The site on this Chromatiales phosphoglycolate phosphatase posed a problem of mixed chemistry. Acidic side chains on its helices and loops lay beside a run of nonpolar residues leading into a strand, so a nanobody had to meet both charged and greasy surface with the same few loops. Every structure and binding effect described here was computed, and none was measured.

Target sequence: MLPAPQAILFDLDGTLLDTAPDMAAALNRLRAEQGRGPMPFDDIRPHVSNGARGLLGIGLEITPEAADYARLRQRFLDLYAADLAVHTCLFPGLEALVESLEGRDMPWGVVTNKPGGLTHRLLDALELVPAVVVCGDELKRAKPHPDPLLFAAGKLRLAPKDIWYIGDHERDIIAGNAARMPTIAGRWGYLDGERPIEDWGATMVIDRPEDIAGLLQTDNPTEANA

Starting nanobody: QVQLQESGGGLVQAGGSLRLSCAASGIIDNVRAMAWYRQTPGKQRERIAIIFRRGKERYVDSVKGRFTISRDDAKNTMYLQMNSLIPEDTAVYYCNLKRWEGGVIREFWGRGTQVTVSS

The predicted pose of the binder on its target:
């Protein structure tokens, strides 16, 4: 049995927030500027957790070595930033979970490879106030390296073993395991099909965000009276 | 440094109303939310209402429909309108401000104001 945490950390895209509709819209606007037709959403969604690099790879067939990559990446980010939180919302079940964590004074946080400027604007637009936020441009090494998670644990003044890390990509599970945090792989996220989620080495694989709340209830002494 | 000053507490009969105010001063940039907490003797402080920077409000069930949190950004003041008060609402009420600082939320607290609801 997984012991109750003292804090929960989430990946952002594809874990806490359903960001794919707005990121896909930005990619398709960029494609239109390049004279191309729209890509179907279902072809974009699995790649959203790979950020601008992954989306430019599938949407424009470019990599960082392309001569105009930096310009196109910046244009993508500008398009995304212009309509940042039109459709983006918490995945179903996560609003209730966050309210429950705050009601029991359990800190929660965000550890994401997403740039800080976009991350903070998005959290503000959705009126989310995590106890800690670590973004992709804050440390020398990003996930799958454990440094962002260890940095968050230090800010919370908690041992990694007392923190759950929840993510939707194998790099999240690698980072969390290297940080010595219990890890949860969320099947509701943006799974790219590279490897089966069961093979990532997570402590648990969970199908729905609602199931996380159930794990906290079974370990809560107050729940013994229900 | 943020300073919070509550006012408007006092004695009121059951069924009555009070309006609490919390004036914020000092360095108040990057405020993400403000909240009202209350504490009865022997119990932990409980958050009863929160208002976020963009105006979303949340309430605990025991005060929904009776209490309303609001904010006047021009005056840097938060309010709690308390209607239909019952003796169980008797507590010290605290203003709380949540400010973003370098990757963490930092919380600031007022000294509290007593609300006493007589039967």
């Amino acid at each position: 049995m997984l012991p109750a945490p003292q804090a929960i950390l989430f990946d952002l895209d594809g874990t806490l927030l359903d960001t794919a509709p707005d990121m896909a819209a930005a990619l398709n606007r960029l494609r239109a500027e390049q004279g191309r037709g729209p890509m179907p959403f279902d072809d974009i969604r699995p790649h959203v957790s790979n950020g601008a690099r992954g989306l430019l790879g599938i949407g424009l067939e470019i990599t960082p070595e392309a001569a105009d990559y930096a310009r196109l990446r910046q244009r993508f980010l500008d398009l995304y930033a212009a309509d940042l939180a039109v459709h983006t919302c918490l995945f179903p079940g996560l609003e209730a979970l966050v309210e429950s964590l705050e009601g029991r004074d359990m800190p929660w946080g965000v550890v994401t490879n997403k740039p800080g400027g976009l991350t903070h604007r998005l959290l503000d637009a959705l009126e989310l106030v995590p106890a800690v936020v670590v973004c992709g441009d804050e440390l020398k090494r990003a996930k799958p390296h454990p440094d962002p998670l260890l940095f968050a644990a230090g800010k919370l003044r908690l041992a990694p073993k007392d923190i759950w890390y929840i993510g939707d990509h194998e790099r999240d599970i690698i980072a969390g395991n290297a940080a010595r945090m219990p890890t949860i792989a969320g099947r509701w996220g943006y799974l790219d099909g590279e490897r089966p989620i069961e093979d990532w080495g997570a402590t648990m694989v969970i199908d729905r965000p609602e199931d996380i709340a159930g794990l906290l209830q079974t370990d809560n002494p107050t729940e013994a009276n229900a | 440094q943020v300073q919070l000053q509550e006012s408007g507490g006092g004695l009121v009969q059951a069924g009555g109303s009070l309006r609490l105010s919390c004036a914020a001063s000092g360095i108040i940039d990057n405020v993400r939310a403000m909240a009202w907490y209350r504490q009865t003797p022997g119990k932990q402080r409980e958050r009863i209402a929160i208002i976020f920077r963009r105006g979303k409000e949340r309430y605990v069930d025991s005060v929904k429909g009776r209490f309303t949190i609001s904010r006047d950004d021009a005056k840097n003041t938060m309010y709690l309108q308390m209607n239909s008060l019952i003796p169980e609402d008797t507590a010290v009420y605290y203003c709380n401000l949540k400010r973003w600082e370098g990757g963490v939320i930092r919380e600031f607290w007022g000294r509290g104001t007593q609300v006493t609801v007589s039967s």

Residues were numbered sequentially along each chain, without an antibody numbering scheme. In the starting model, basic residues of the binder's CDR1, CDR2 and framework paired with the target's E95, E99, E102 and D124, while CDR3 lay along target residues 129 to 133. All mutations were in the binder and were made on the working design, the best sequence so far.

## Mutant 1: R54->W and K56->E

In CDR2, R54 rested on the target's D124, A125 and E127, and K56 formed a salt bridge with its E95. Both made backbone hydrogen bonds to target E127. Following R54->W and K56->E, predicted affinity fell sharply relative to the working design.

The mutant could not be placed on the target with confidence. Removing two positive charges and adding a negative one probably suited this acidic patch poorly, though the two mutations could not be judged separately.

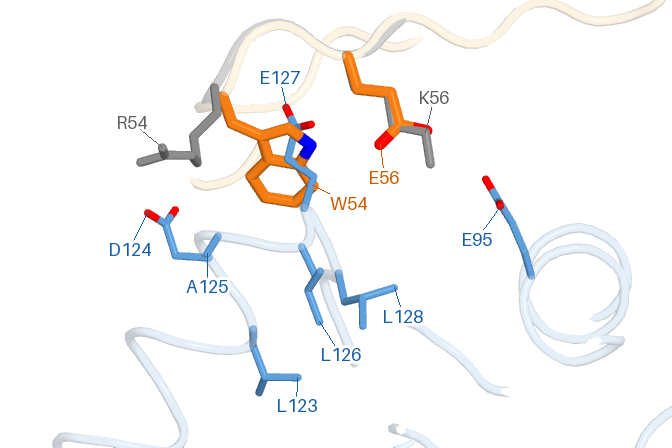
R54->W and K56->E, laid onto the earlier pose near target E95, D124 and E127, with old side chains gray, new ones orange and target residues blue. Each close-up shows one of several predicted models, with close polar atoms joined by dashes; a bond that most other predictions lack is treated as absent in the text.

## Mutant 2: W100->R and I105->L

In CDR3, W100 lay against the target's H120 and V133. I105 touched target V129 and A131 and shared a backbone hydrogen bond with the latter. Together, W100->R and I105->L rendered the binder far more potent in predicted binding, and this mutant became the working design.

R100 hydrogen-bonded to the backbone of target P130, while L105 kept the isoleucine's contacts and also reached P130. The binder's R32 and V104 lost their packing on target V129 and V132, respectively. A better fit around the proline may have explained the gain, but neither mutation could be credited alone.

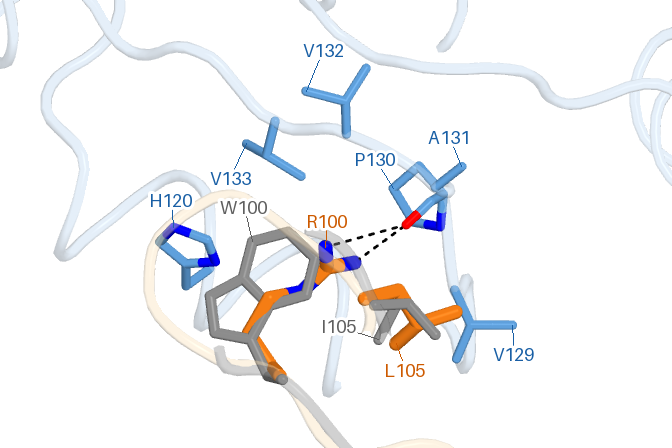
W100->R and I105->L beside target H120 and V129 through V133.

## Mutant 3: R32->Y

R32, in CDR1, lay against the target's D124 and formed a salt bridge with it. When binding was modelled for R32->Y, the result was a large loss relative to the working design.

No reliable pose emerged. Tyrosine could not replace the charge pairing, which suggested that this salt bridge mattered even with the binder's R53 also engaging the aspartate.

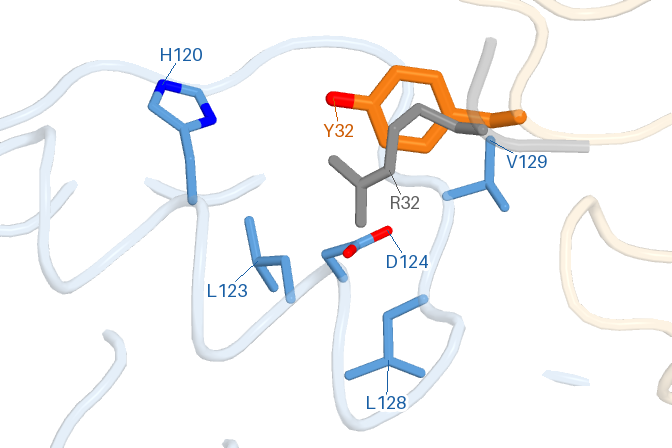
R32->Y near target H120, D124 and V129.

## Mutant 4: G55->K and R100->E

G55, in CDR2, made a backbone hydrogen bond to the target's E127, and R100, in CDR3, bonded to the backbone of its P130. By the model's reckoning, the mutant carrying G55->K and R100->E was a much weaker binder than the working design.

The pose shifted, leaving K55 only grazing target E127 and E100 only grazing target H120. Despite some new packing on target L128 and V129, the binder's R54 and K56 lost contacts, and its E46 came close to the like-charged target D105. Lysine may have disturbed the CDR2 turn, and glutamate could not donate arginine's hydrogen bond, so either might have been responsible.

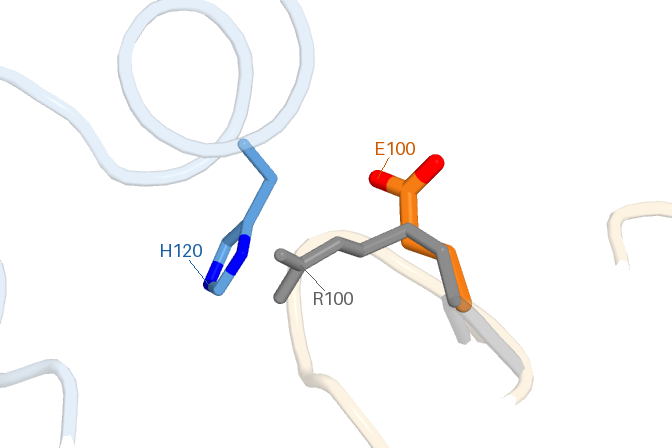
R100->E near target H120, with the old binder laid onto the new pose.

## Mutant 5: G102->N

G102, in CDR3, made only marginal contact with the target's H120. After G102->N, computed affinity decreased against the working design.

N102 merely brushed target K155, and the binder's R32 regained its packing on target V129. These contacts did not explain the loss, although the loop may have needed glycine's flexibility.

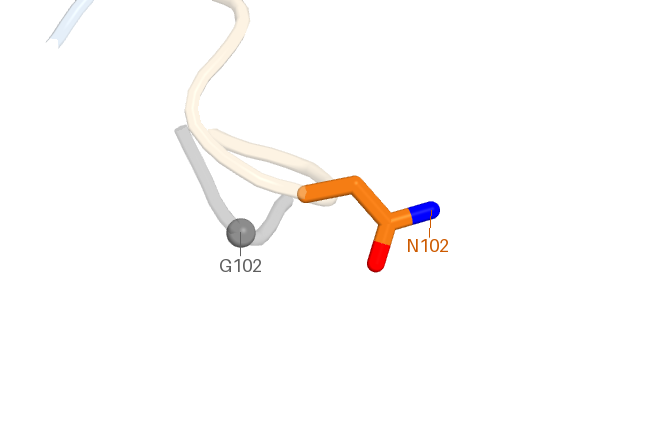
G102->N, with no target residue close enough to be drawn.

## Mutant 6: G55->E

This mutation changed G55 alone, the CDR2 residue whose backbone bonded to the target's E127. G55->E left the binder far less potent in predicted binding than the working design.

The model found no dependable pose. Repulsion from target E127 was plausible, but the earlier mutant with lysine here had also fared badly. A turn that needed glycine would fit both results, though the lysine had not been tried alone.

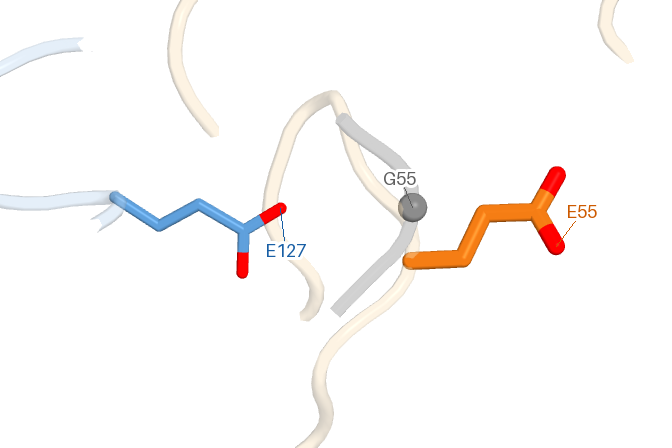
G55->E beside target E127.

## Mutant 7: L105->S

L105, in CDR3, covered the target's V129, P130 and A131 and shared a backbone hydrogen bond with A131. The modelled result for L105->S was a heavy loss of binding relative to the working design.

The complex could no longer be predicted with confidence. A small polar side chain presumably left the nonpolar patch uncovered and the backbone pairing poorly supported.

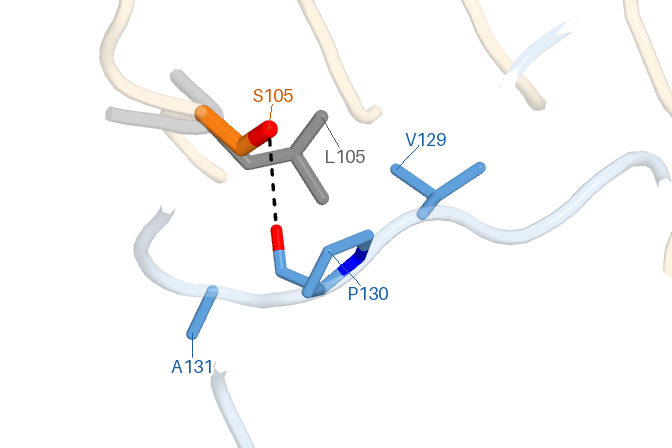
L105->S against target V129, P130 and A131.

## Mutant 8: G103->F

G103, in CDR3, met the target only through a backbone-to-backbone hydrogen bond with V133. By the model's reckoning, the G103->F mutant was a stronger binder than the working design, and it took over that role.

F103 kept the hydrogen bond and laid its ring against target V134, E138 and F151. The binder's R58 also picked up packing on target E95. The ring probably helped by burying surface that glycine had left open, without upsetting the strand pairing.

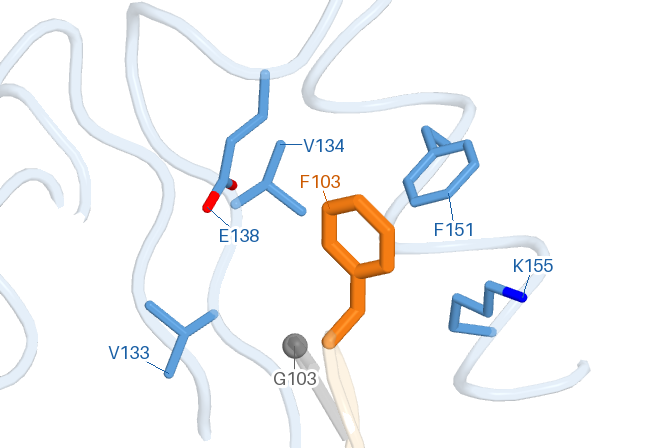
G103->F among target V133, V134, E138, F151 and K155.

## Mutant 9: K56->F

K56, in CDR2, formed a salt bridge with the target's E95 and met its E127 through packing and a backbone hydrogen bond. Predicted affinity following K56->F dropped steeply from that of the working design.

F56 retained both contacts with target E127, but the salt bridge was gone, as were the backbone bonds from the binder's R54 and G55 to E127. The lysine seemed to hold the whole turn in place, consistent with the earlier result for the mutant containing K56->E.

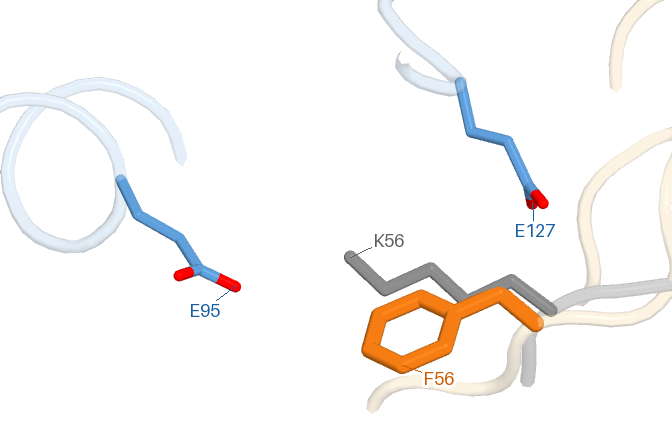
K56->F near target E95 and E127.

## Mutant 10: R58->V

R58, also in CDR2, lay against the target's E95 and E99 and formed salt bridges with both. R58->V rendered the binder neither more nor less potent in predicted binding, so the working design stayed.

V58 scarcely reached target E99. The lost salt bridges had apparently added little, perhaps because exposed ion pairs gain little over contact with water.

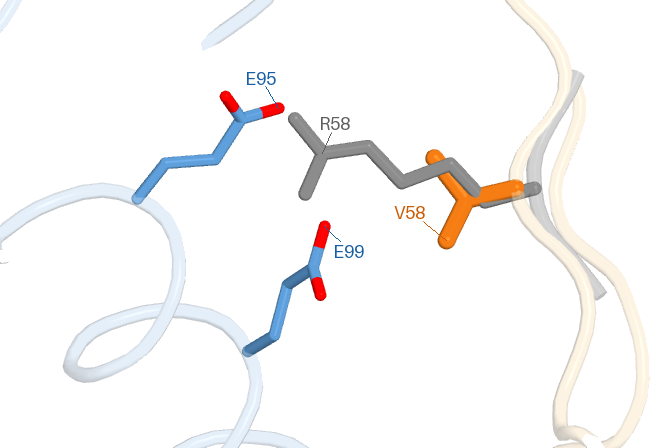
R58->V facing target E95 and E99.

## Mutant 11: R100->Y

R100, in CDR3, contributed a hydrogen bond to the backbone of the target's P130. Modelled binding for R100->Y came out at parity with the working design, which kept its arginine.

Y100 preserved that bond and added packing on target H120 and V133, while the binder's R58 lost its packing on target E95. Positive charge thus seemed unnecessary here, and the ability to donate the hydrogen bond may have mattered more.

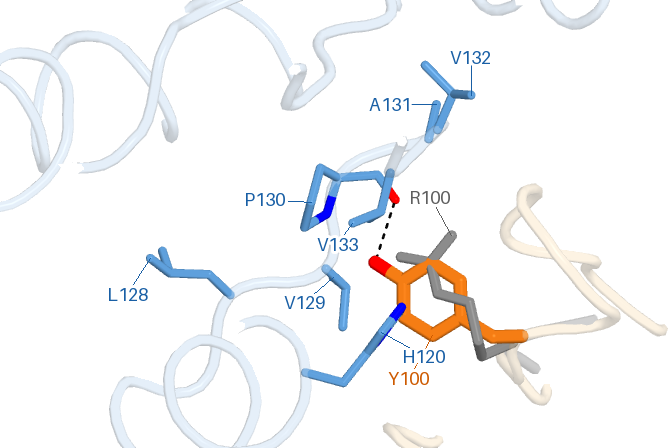
R100->Y beside target H120, P130 and V133.

## Mutant 12: R54->G

In the working design, R54 of CDR2 rested on the target's D124, A125 and E127, with a salt bridge to D124 and a backbone bond to E127. The model rated the R54->G mutant a weaker binder than the working design.

G54 kept only a faint contact with target E127, and the binder's R58 again lost its packing on target E95. Arginine probably supplied both charge and a long surface for packing, and glycine offered neither.

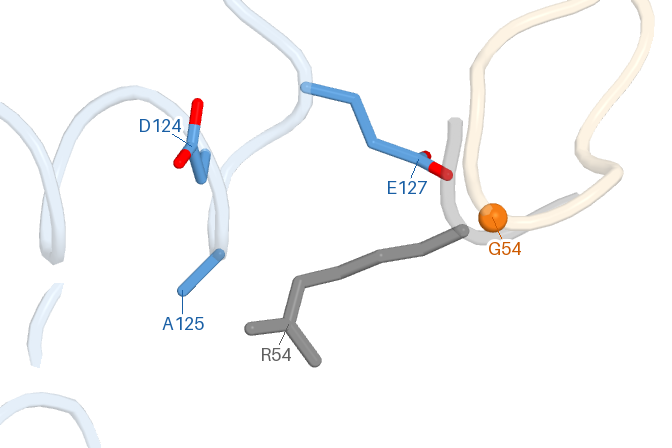
R54->G near target D124, A125 and E127.

## Mutant 13: R100->A and L105->A

In CDR3, R100 bonded to the backbone of the target's P130, and L105 covered its V129, P130 and A131. With R100->A and L105->A, expected affinity decreased relative to the working design.

A100 had no stable contact, and A105 kept only the backbone bond to target A131. The binder's R32 and K98 gained packing on target V129. Either truncation could have caused the loss. It was milder than with L105->S, hinting that position 105 tolerated a small nonpolar residue better than a polar one.

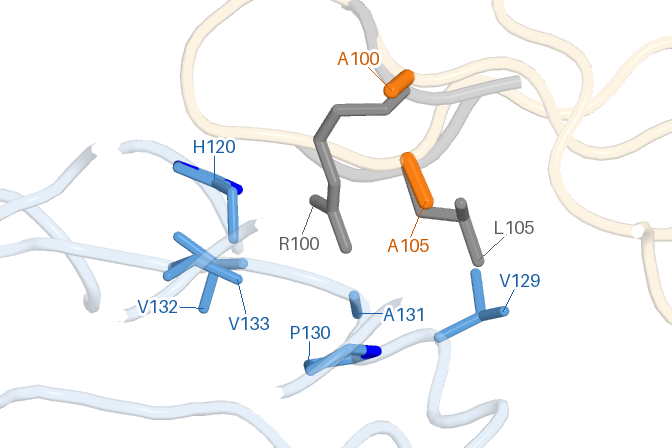
R100->A and L105->A beside target H120 and V129 through V133.

## Mutant 14: V104->L and L105->E

V104, in CDR3, leaned on the target's K155, while its neighbor L105 sat on the nonpolar patch from target V129 to A131. V104->L and L105->E made the binder much less potent in predicted binding than the working design.

L104 still touched target K155, but E105 only skimmed the patch and lacked the backbone bond to target A131. The binder's K56 and R100 also lost hydrogen bonds. Charge on a nonpolar surface was the likelier cause, in line with L105->S, although V104->L was not tried alone.

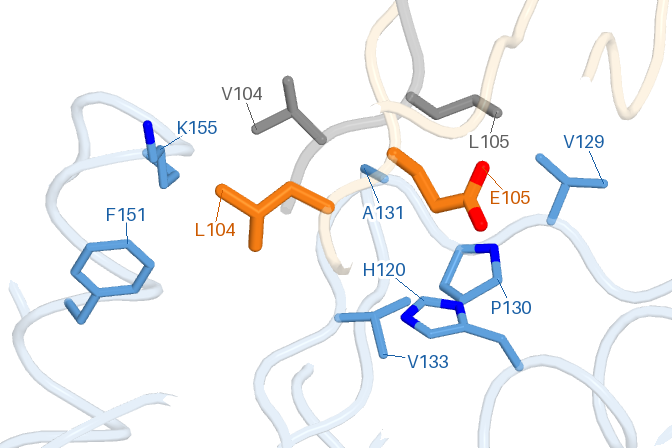
V104->L and L105->E near target V129, P130, A131 and K155.

## Mutant 15: R58->H

This mutation returned to R58 in CDR2, with its packing and salt bridges to the target's E95 and E99. Computed binding for R58->H was level with the working design, which was retained.

H58 made only slight contact with target E99. As with valine, the result suggested that these salt bridges were dispensable.

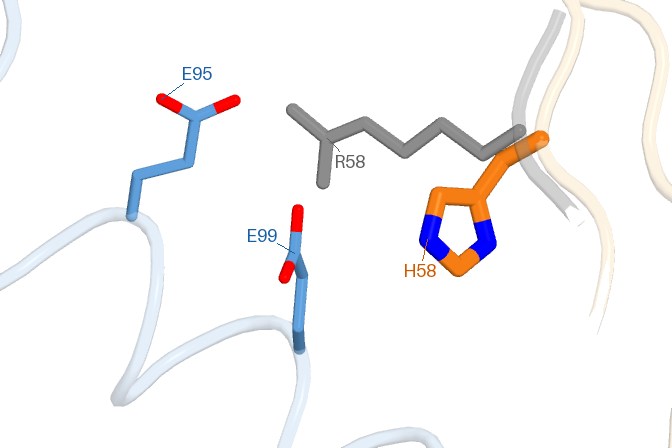
R58->H facing target E95 and E99.

## The final design and what the predictions favored

The best design was mutant 8, carrying W100->R, I105->L and G103->F. It had a confidently modelled interface and was predicted to bind far better than the starting nanobody.

Final sequence: QVQLQESGGGLVQAGGSLRLSCAASGIIDNVRAMAWYRQTPGKQRERIAIIFRRGKERYVDSVKGRFTISRDDAKNTMYLQMNSLIPEDTAVYYCNLKRREGFVLREFWGRGTQVTVSS

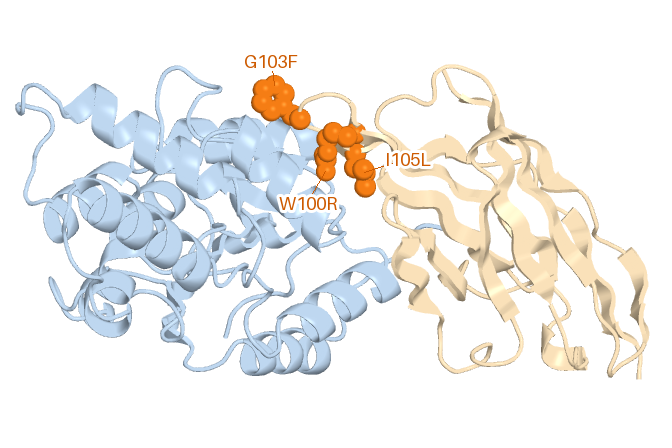
The final complex, with the target pale blue, the binder pale orange and the side chains that differ from the start shown as orange spheres.

On the acidic part of the site, the predictions favored arginine at binder positions 32 and 54, facing target D124, and lysine at 56, facing target E95. They also favored glycine at 55, in the turn that bonded to target E127. Position 58 accepted valine or histidine, so not every salt bridge carried weight. The binder's R47, F52 and R53 made contacts but were never varied.

Along the nonpolar stretch, the predictions favored a CDR3 paired by its backbone with target A131 and V133, with leucine at 105 covering target V129 to A131 and phenylalanine at 103 reaching target V134 and F151. Position 100 did equally well with arginine or tyrosine, both hydrogen-bond donors to target P130, and glycine was preferred to asparagine at 102. The changes to avoid were acidic residues in the CDR2 turn, aromatic replacements for R32 or K56, and polar or charged side chains at 105.